User: The target is bacterial signal peptidase II.

Target sequence: MSAFPTPELDKILKEKDIQGEQQRQTLLAKTQQWLHENAVKYGINRAYIFGSVTRPYKFHPGSDVDIAVENINPELHFEAISILSYYLGREVDIILLKNCHFAHRIREEGILWTTDN

Starting nanobody, numbered sequentially: EVQLVESGGGLVQAGGSLRLFCAASGFTVSSNDMAWLRQAPGKRREWVAYIRPSGRTRYADSVRDRFTISRDNAKNTVSLQMNSLKPEDTAIYFCAARVVITPPGTTLTEEKTHWGQGTQVTVSS

A model of the two together, with the target as the first chain:
């Protein structure tokens, strides 16, 4: 059985970590910009960006970007998800905090966006 | 486990009709927001139609009066009747649902958007 790790594997893994962190920072910034430009149109007044996208070096290429909202116009919900997903180039979800058992944790730990920003 | 499986896609001449079906399992279609979206080559995935638990429907302007979303609660399916098809309707069509579930053996609720794998519709001129 081959030994783990090897110098070549270590280099590949470190390069993936750096790329992942760069992608994370870009996606976080783009998500905040999207909220700034679009949230009111969709009836979003208060949102939280949460999960691995908010944590340095914890975001991986397969990670989703998710936001949780206090409110959203239900007739525009699917449209908002589709447009944000296209803007970010990846799968996203926009979840309602009132339907989420871990809403308290998201409110404590998430990156807040509001219309007052 | 929540699953959505689309069917009914295919090749059709302009002016023709197709009916798409979305079979749902793991949740009840009548209790959840259900939608059809589509993605044409090189374009963003766009919303086409939705139906709410109340039965209220809405349609994108580009398909209004040509497409009809409906559901069959006994079969737990949602369908999209597409009439007067145009080449610009060519796309992969996706069924979507916003589902609030409590996984078995838990009291923990979660809302999530679920997607099918899509079905290809090609409209030839």
């Amino acid at each position: 059985m081959s030994a783990f790790p090897t110098p070549e594997l270590d280099k590949i893994l470190k390069e993936k970590d750096i790329q992942g962190e760069q992608q994370r920072q870009t996606l976080l910034a783009k998500t905040q910009q999207w909220l700034h430009e679009n949230a009111v149109k969709y009836g979003i007044n208060r949102a939280y960006i949460f999960g691995s996208v908010t944590r340095p070096y914890k975001f991986h290429p397969g990670s989703d970007v998710d936001i949780a909202v206090e409110n959203i116009n239900p007739e525009l919900h699917f449209e908002a998800i589709s447009i944000l997903s296209y803007y970010l180039g990846r799968e996203v979800d926009i979840i309602l905090l009132k339907n989420c058992h871990f809403a308290h944790r998201i409110r404590e730990e998430g990156i807040l966006w509001t219309t007052d920003n | 486990e929540v699953q959505l499986v689309e069917s009914g896609g295919g090749l059709v001449q302009a002016g023709g009709s197709l009916r798409l079906f979305c079979a749902a399992s793991g949740f009840t279609v009548s209790s959840n927001d259900m939608a059809w979206l589509r993605q044409a080559p090189g374009k963003r995935r766009e919303w086409v139609a939705y139906i709410r638990p109340s039965g209220r429907t809405r349609y994108a302007d580009s398909v209004r009066d040509r497409f009809t979303i409906s559901r069959d609660n006994a079969k737990n399916t949602v369908s999209l009747q597409m009439n007067s098809l145009k080449p610009e309707d060519t796309a992969i069509y996706f069924c979507a649902a916003r589902v609030v579930i409590t996984p078995p053996g838990t009291t923990l609720t979660e809302e999530k958007t679920h997607w099918g794998q899509g079905t290809q519709v090609t409209v030839s001129s």

Advisor: All structures and outcomes here are computed predictions, unchecked by experiment.

User: Would lysine in place of the binder's Arg58, with glutamine in place of Glu110, help or hurt the interaction?

Advisor: Help, by prediction. In CDR2, Arg58 only grazes the target's Glu75, whereas lysine forms a salt bridge with it. Position 110 in CDR3 stays marginal, and some hydrogen bonds elsewhere disappear. The new charge pair may explain the gain, though neither change is isolated. Both carry forward into the parent, the best design so far.

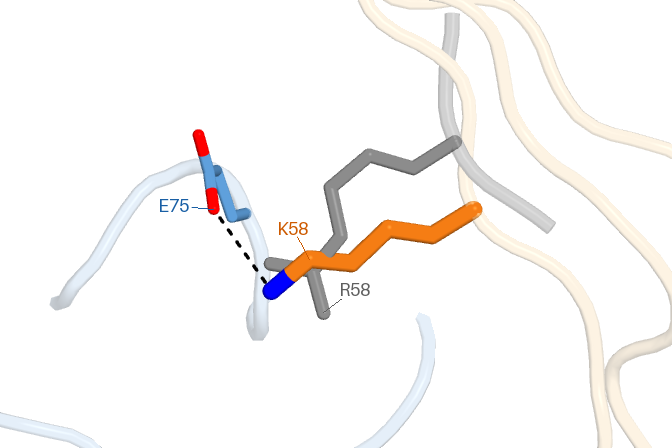
Lysine in place of Arg58 near target Glu75, with the old side chain gray, the new orange and target residues blue. In every panel, a dashed line is a polar contact in that particular model; some don't hold up in repeat predictions, and the text doesn't count them.

User: What would you expect from tyrosine in place of Ala97 and methionine in place of Leu108?

Advisor: Expect weaker binding, likely. Both CDR3 positions keep similar contacts, but the pose shifts. The binder's Thr109 loses its backbone pairing with target His101, and framework Arg44 leaves target Tyr86. Tyrosine's bulk may be hard to accommodate.

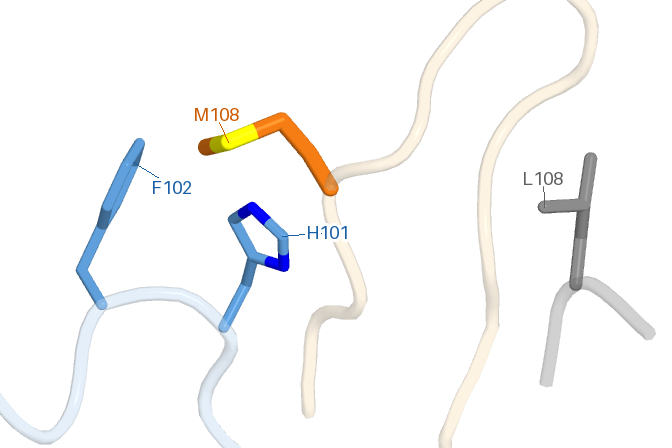
Methionine in place of Leu108 near target His101 and Phe102, with the parent overlaid on the variant's pose.

User: Would threonine in place of Arg52, with tyrosine in place of Ala97, tighten or loosen the grip?

Advisor: Loosen it greatly, the prediction says. In the parent, CDR2's Arg52 rests against target Pro74. The variant has no reliable placement, so contacts cannot show which change matters more.

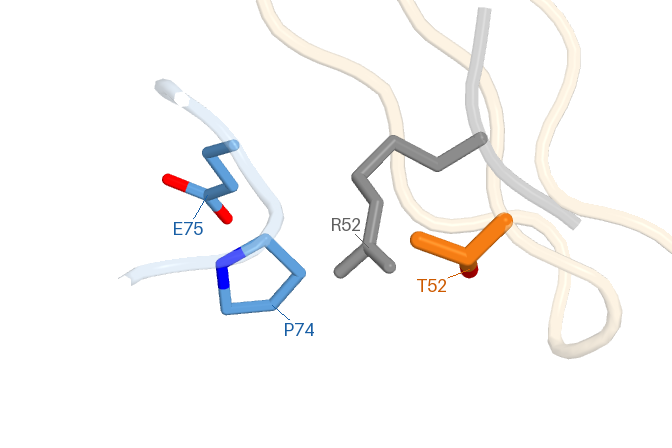
Threonine in place of Arg52 near target Pro74 and Glu75.

User: Would serine in place of Arg56, arginine in place of Leu108 and serine in place of Glu111 help or hurt?

Advisor: Hurt badly, as modelled, with no dependable pose. The parent's Arg56 pairs with target Glu75, while its Glu111 lies along target Ile95, Leu96 and Asn99 and hydrogen-bonds to the Leu96 backbone. Serine is probably too short for that bond, but the three changes are confounded.

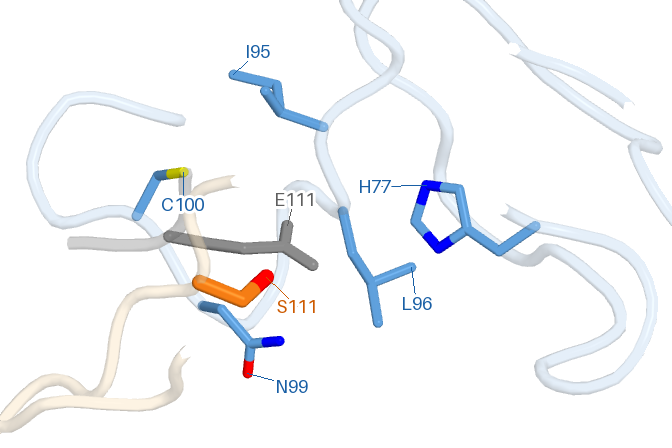
Serine in place of Glu111, overlaid on the parent's pose near target Ile95, Leu96 and Asn99.

User: What should I expect from isoleucine in place of Val100 and glutamate in place of Leu108?

Advisor: Expect roughly unchanged binding. Isoleucine, branched like valine, still leans on target Asn99, and position 108 trades target His101 for neighboring Phe102. The parent stays.

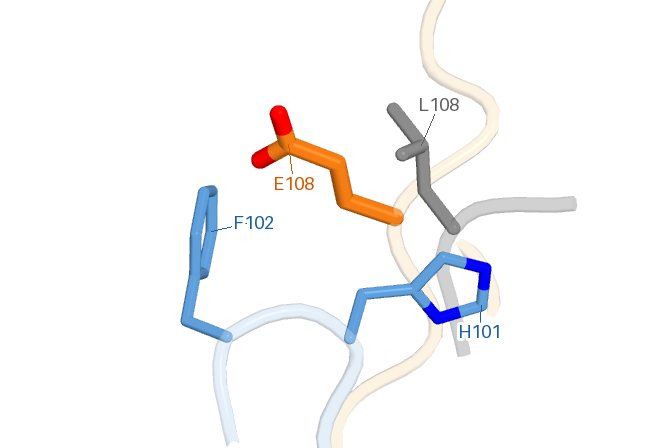
Glutamate in place of Leu108 near target His101 and Phe102.

User: Would phenylalanine in place of Asp33, tyrosine in place of Thr109 and leucine in place of Glu111 tighten or loosen the grip?

Advisor: Loosen it sharply, by prediction, and no trustworthy complex emerges. In the parent, CDR1's Asp33 touches target Phe78, and Thr109 pairs backbones with target His101. Leucine cannot reproduce Glu111's side-chain hydrogen bond, and the added rings may crowd the interface.

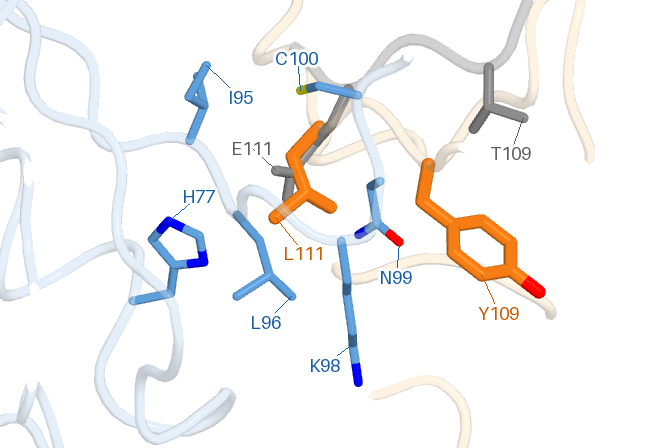
Leucine in place of Glu111 and tyrosine in place of Thr109, overlaid on the parent's pose near target Ile95, Leu96 and Asn99.

User: Would aspartate in place of Tyr50, with glutamate in place of Leu108, help or hurt?

Advisor: Help, as computed. CDR2's Tyr50 lay against target Glu75, which aspartate only brushes, while Glu108 keeps contact with target His101. Elsewhere, the binder's Trp47 now meets target Phe78, and its Lys58 forms a salt bridge with target Glu79. Removing the ring may let these neighbors settle closer. Both changes join the parent.

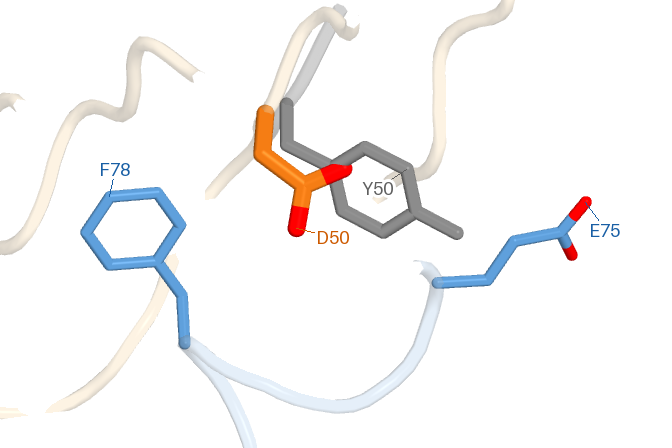
Aspartate in place of Tyr50 near target Glu75 and Phe78.

User: What would you expect from glutamate in place of Asp50 and glycine in place of Arg52?

Advisor: Expect weaker binding, probably. The longer glutamate reaches target Phe78, but glycine gives up Arg52's contact with target Glu75. Losing a positive charge beside this acidic patch plausibly outweighs the added packing.

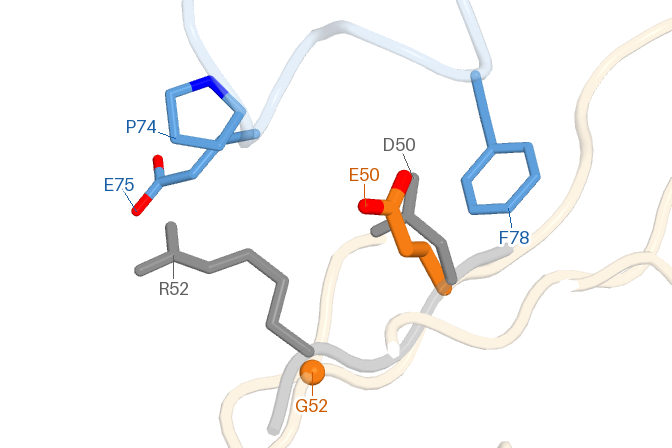
Glutamate in place of Asp50 and glycine in place of Arg52 near target Pro74, Glu75 and Phe78.

User: Would isoleucine in place of Arg52 and histidine in place of Lys58 tighten or loosen the grip?

Advisor: The predicted grip is much looser. Isoleucine scarcely reaches target Glu75. Histidine hydrogen-bonds to that residue, but lysine's salt bridge with target Glu79 is gone. Both changes remove positive charge, which these glutamates seem to favor here.

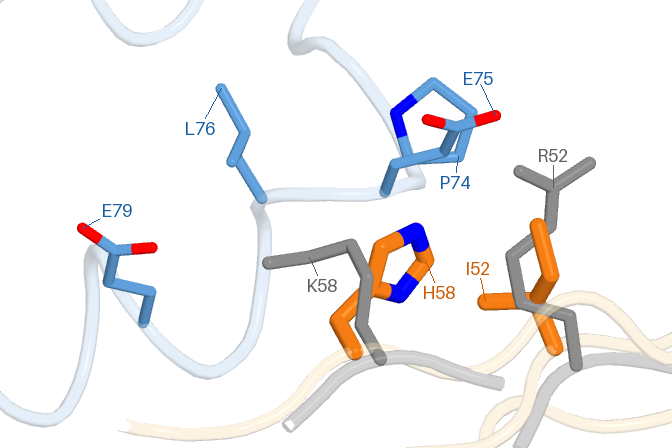
Histidine in place of Lys58 and isoleucine in place of Arg52 near target Glu75 and Glu79.

User: Would valine in place of Ala35 and phenylalanine in place of Ala96 help or hurt?

Advisor: Hurt severely, by prediction, leaving no credible pose. These alanines, in CDR1 and CDR3, both sit against target Phe78. Their small size probably leaves room for its ring, though either enlargement could be responsible.

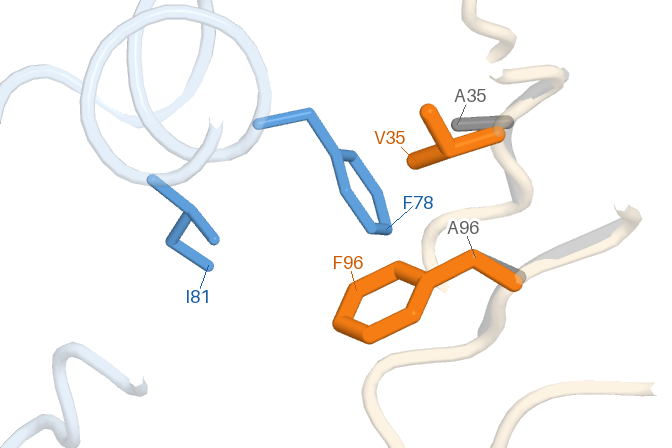
Phenylalanine in place of Ala96 and valine in place of Ala35, overlaid on the parent's pose near target Phe78 and Ile81.

User: What should I expect from leucine in place of Arg98 and arginine in place of Glu108?

Advisor: Expect much weaker binding. CDR3's Arg98 forms a salt bridge with target Asp93 and hydrogen-bonds to the target's His77 and Ile94 backbone. Leucine still touches target His77 and Phe78 but supplies none of those polar links. That is the likelier cause, since Arg108 still meets target His101.

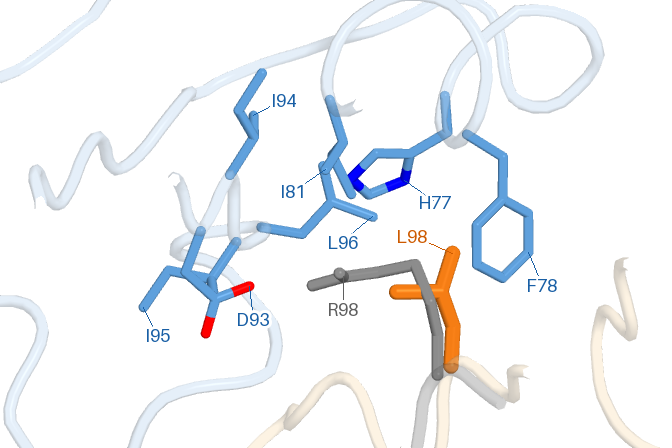
Leucine in place of Arg98 near target His77, Phe78, Asp93 and Ile94.

User: Would tryptophan in place of Arg98 and methionine in place of Thr107 tighten or loosen the grip?

Advisor: Loosen it greatly, as modelled, with no convincing placement. Thr107 only skims target His101, so suspicion falls on tryptophan, which is bulky and lacks the charge to pair with target Asp93.

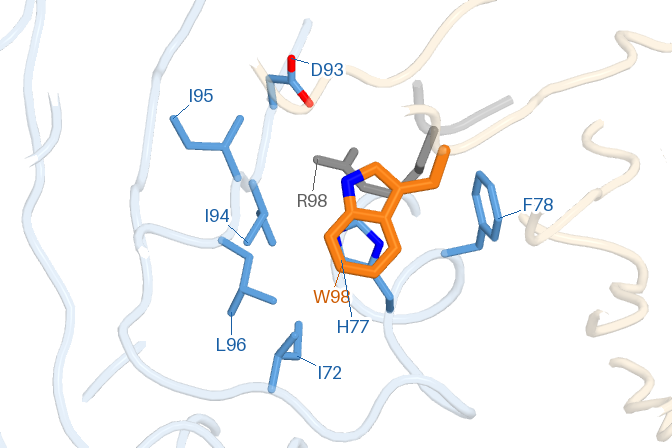
Tryptophan in place of Arg98 near target His77, Phe78, Asp93 and Ile94.

User: Would serine in place of Arg56, isoleucine in place of Val100 and glycine in place of Thr107 help or hurt?

Advisor: Help, the prediction says. Serine surrenders a salt bridge with target Glu75, isoleucine stays against target Asn99, and position 107 remains peripheral. The binder's Lys58 gains contact with target Leu76, and its Glu111 with target Ile95. These contacts don't clearly explain the improvement. All three changes enter the parent.

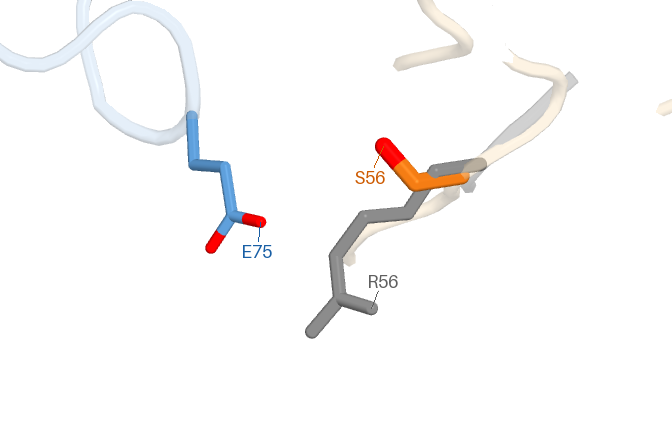
Serine in place of Arg56 near target Glu75.

User: What would you expect from serine in place of both Ile101 and Glu111?

Advisor: Expect weaker binding, likely. Binder position 101 has no lasting target contact either way. Ser111 still touches target Asn99 but loses glutamate's hydrogen bonds and its packing against target Ile95 and Leu96, suggesting that reach matters.

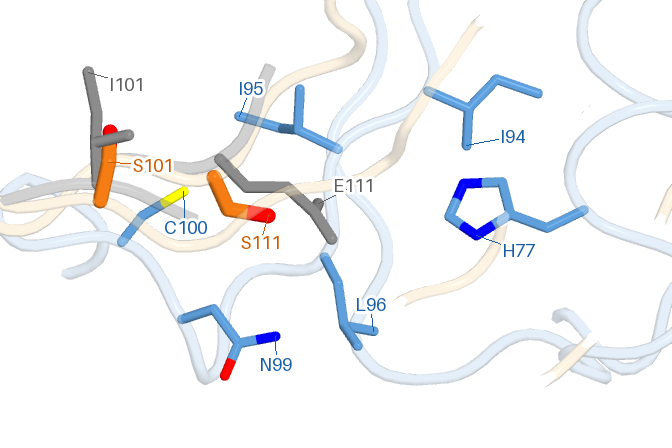
Serine in place of Glu111 and Ile101, with target Ile95, Leu96 and Asn99.

User: Would arginine in place of Glu108 and serine in place of Glu111 tighten or loosen the grip?

Advisor: Loosen it a great deal, as computed. Arg108 loses contact with target His101, and Ser111 only grazes target Ile95 and Asn99. The drop exceeds that of the previous variant, hinting that reversing the charge at 108 adds a cost.

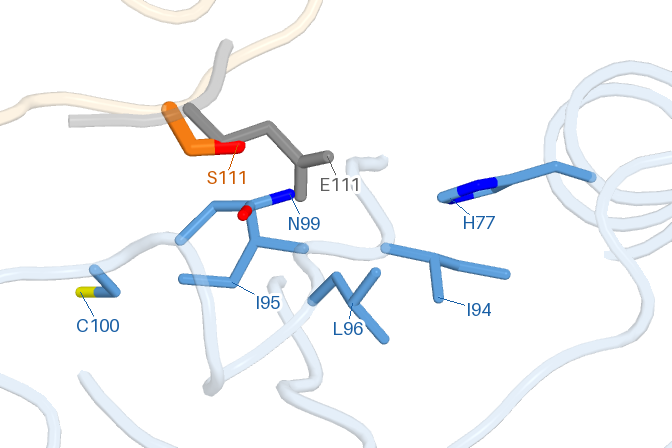
Serine in place of Glu111 near target Ile95, Leu96 and Asn99.

User: Which design is best overall?

Advisor: The one carrying Asp50, Ser56, Lys58, Ile100, Gly107, Glu108 and Gln110. It is predicted to be far better than the start, with moderate confidence in its interface.

Sequence: EVQLVESGGGLVQAGGSLRLFCAASGFTVSSNDMAWLRQAPGKRREWVADIRPSGSTKYADSVRDRFTISRDNAKNTVSLQMNSLKPEDTAIYFCAARVIITPPGTGETQEKTHWGQGTQVTVSS

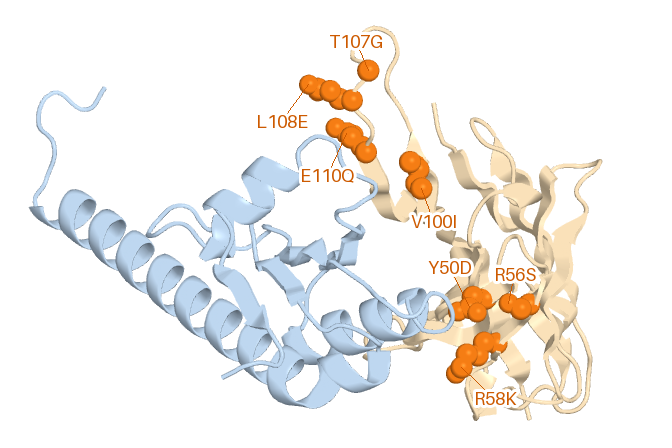
The whole complex, with the target pale blue, the binder pale orange and side chains that differ from the start as orange spheres.

User: What does this target want from a binder?

Advisor: In CDR3, the predictions favor arginine at 98 to engage target His77, Asp93 and Ile94, and a long hydrogen-bond acceptor, glutamate, at 111 for target Leu96 and Asn99. The binder's Thr109 and Thr113 add hydrogen bonds to target His101 and Asp93, respectively, while framework Arg45 pairs with target Glu91.

Around target Phe78, they favor small side chains at binder positions 35 and 96, alongside Trp47. Facing target Glu75 and Glu79, they favor positive residues at 52 and 58 and perhaps a short one at 50, while the charge at 56 appears dispensable.

They argue against bulk at 35, 96 or 97, arginine at 108, and replacing Arg52, Arg98 or Glu111. Because every variant combines changes, each of these preferences remains an inference.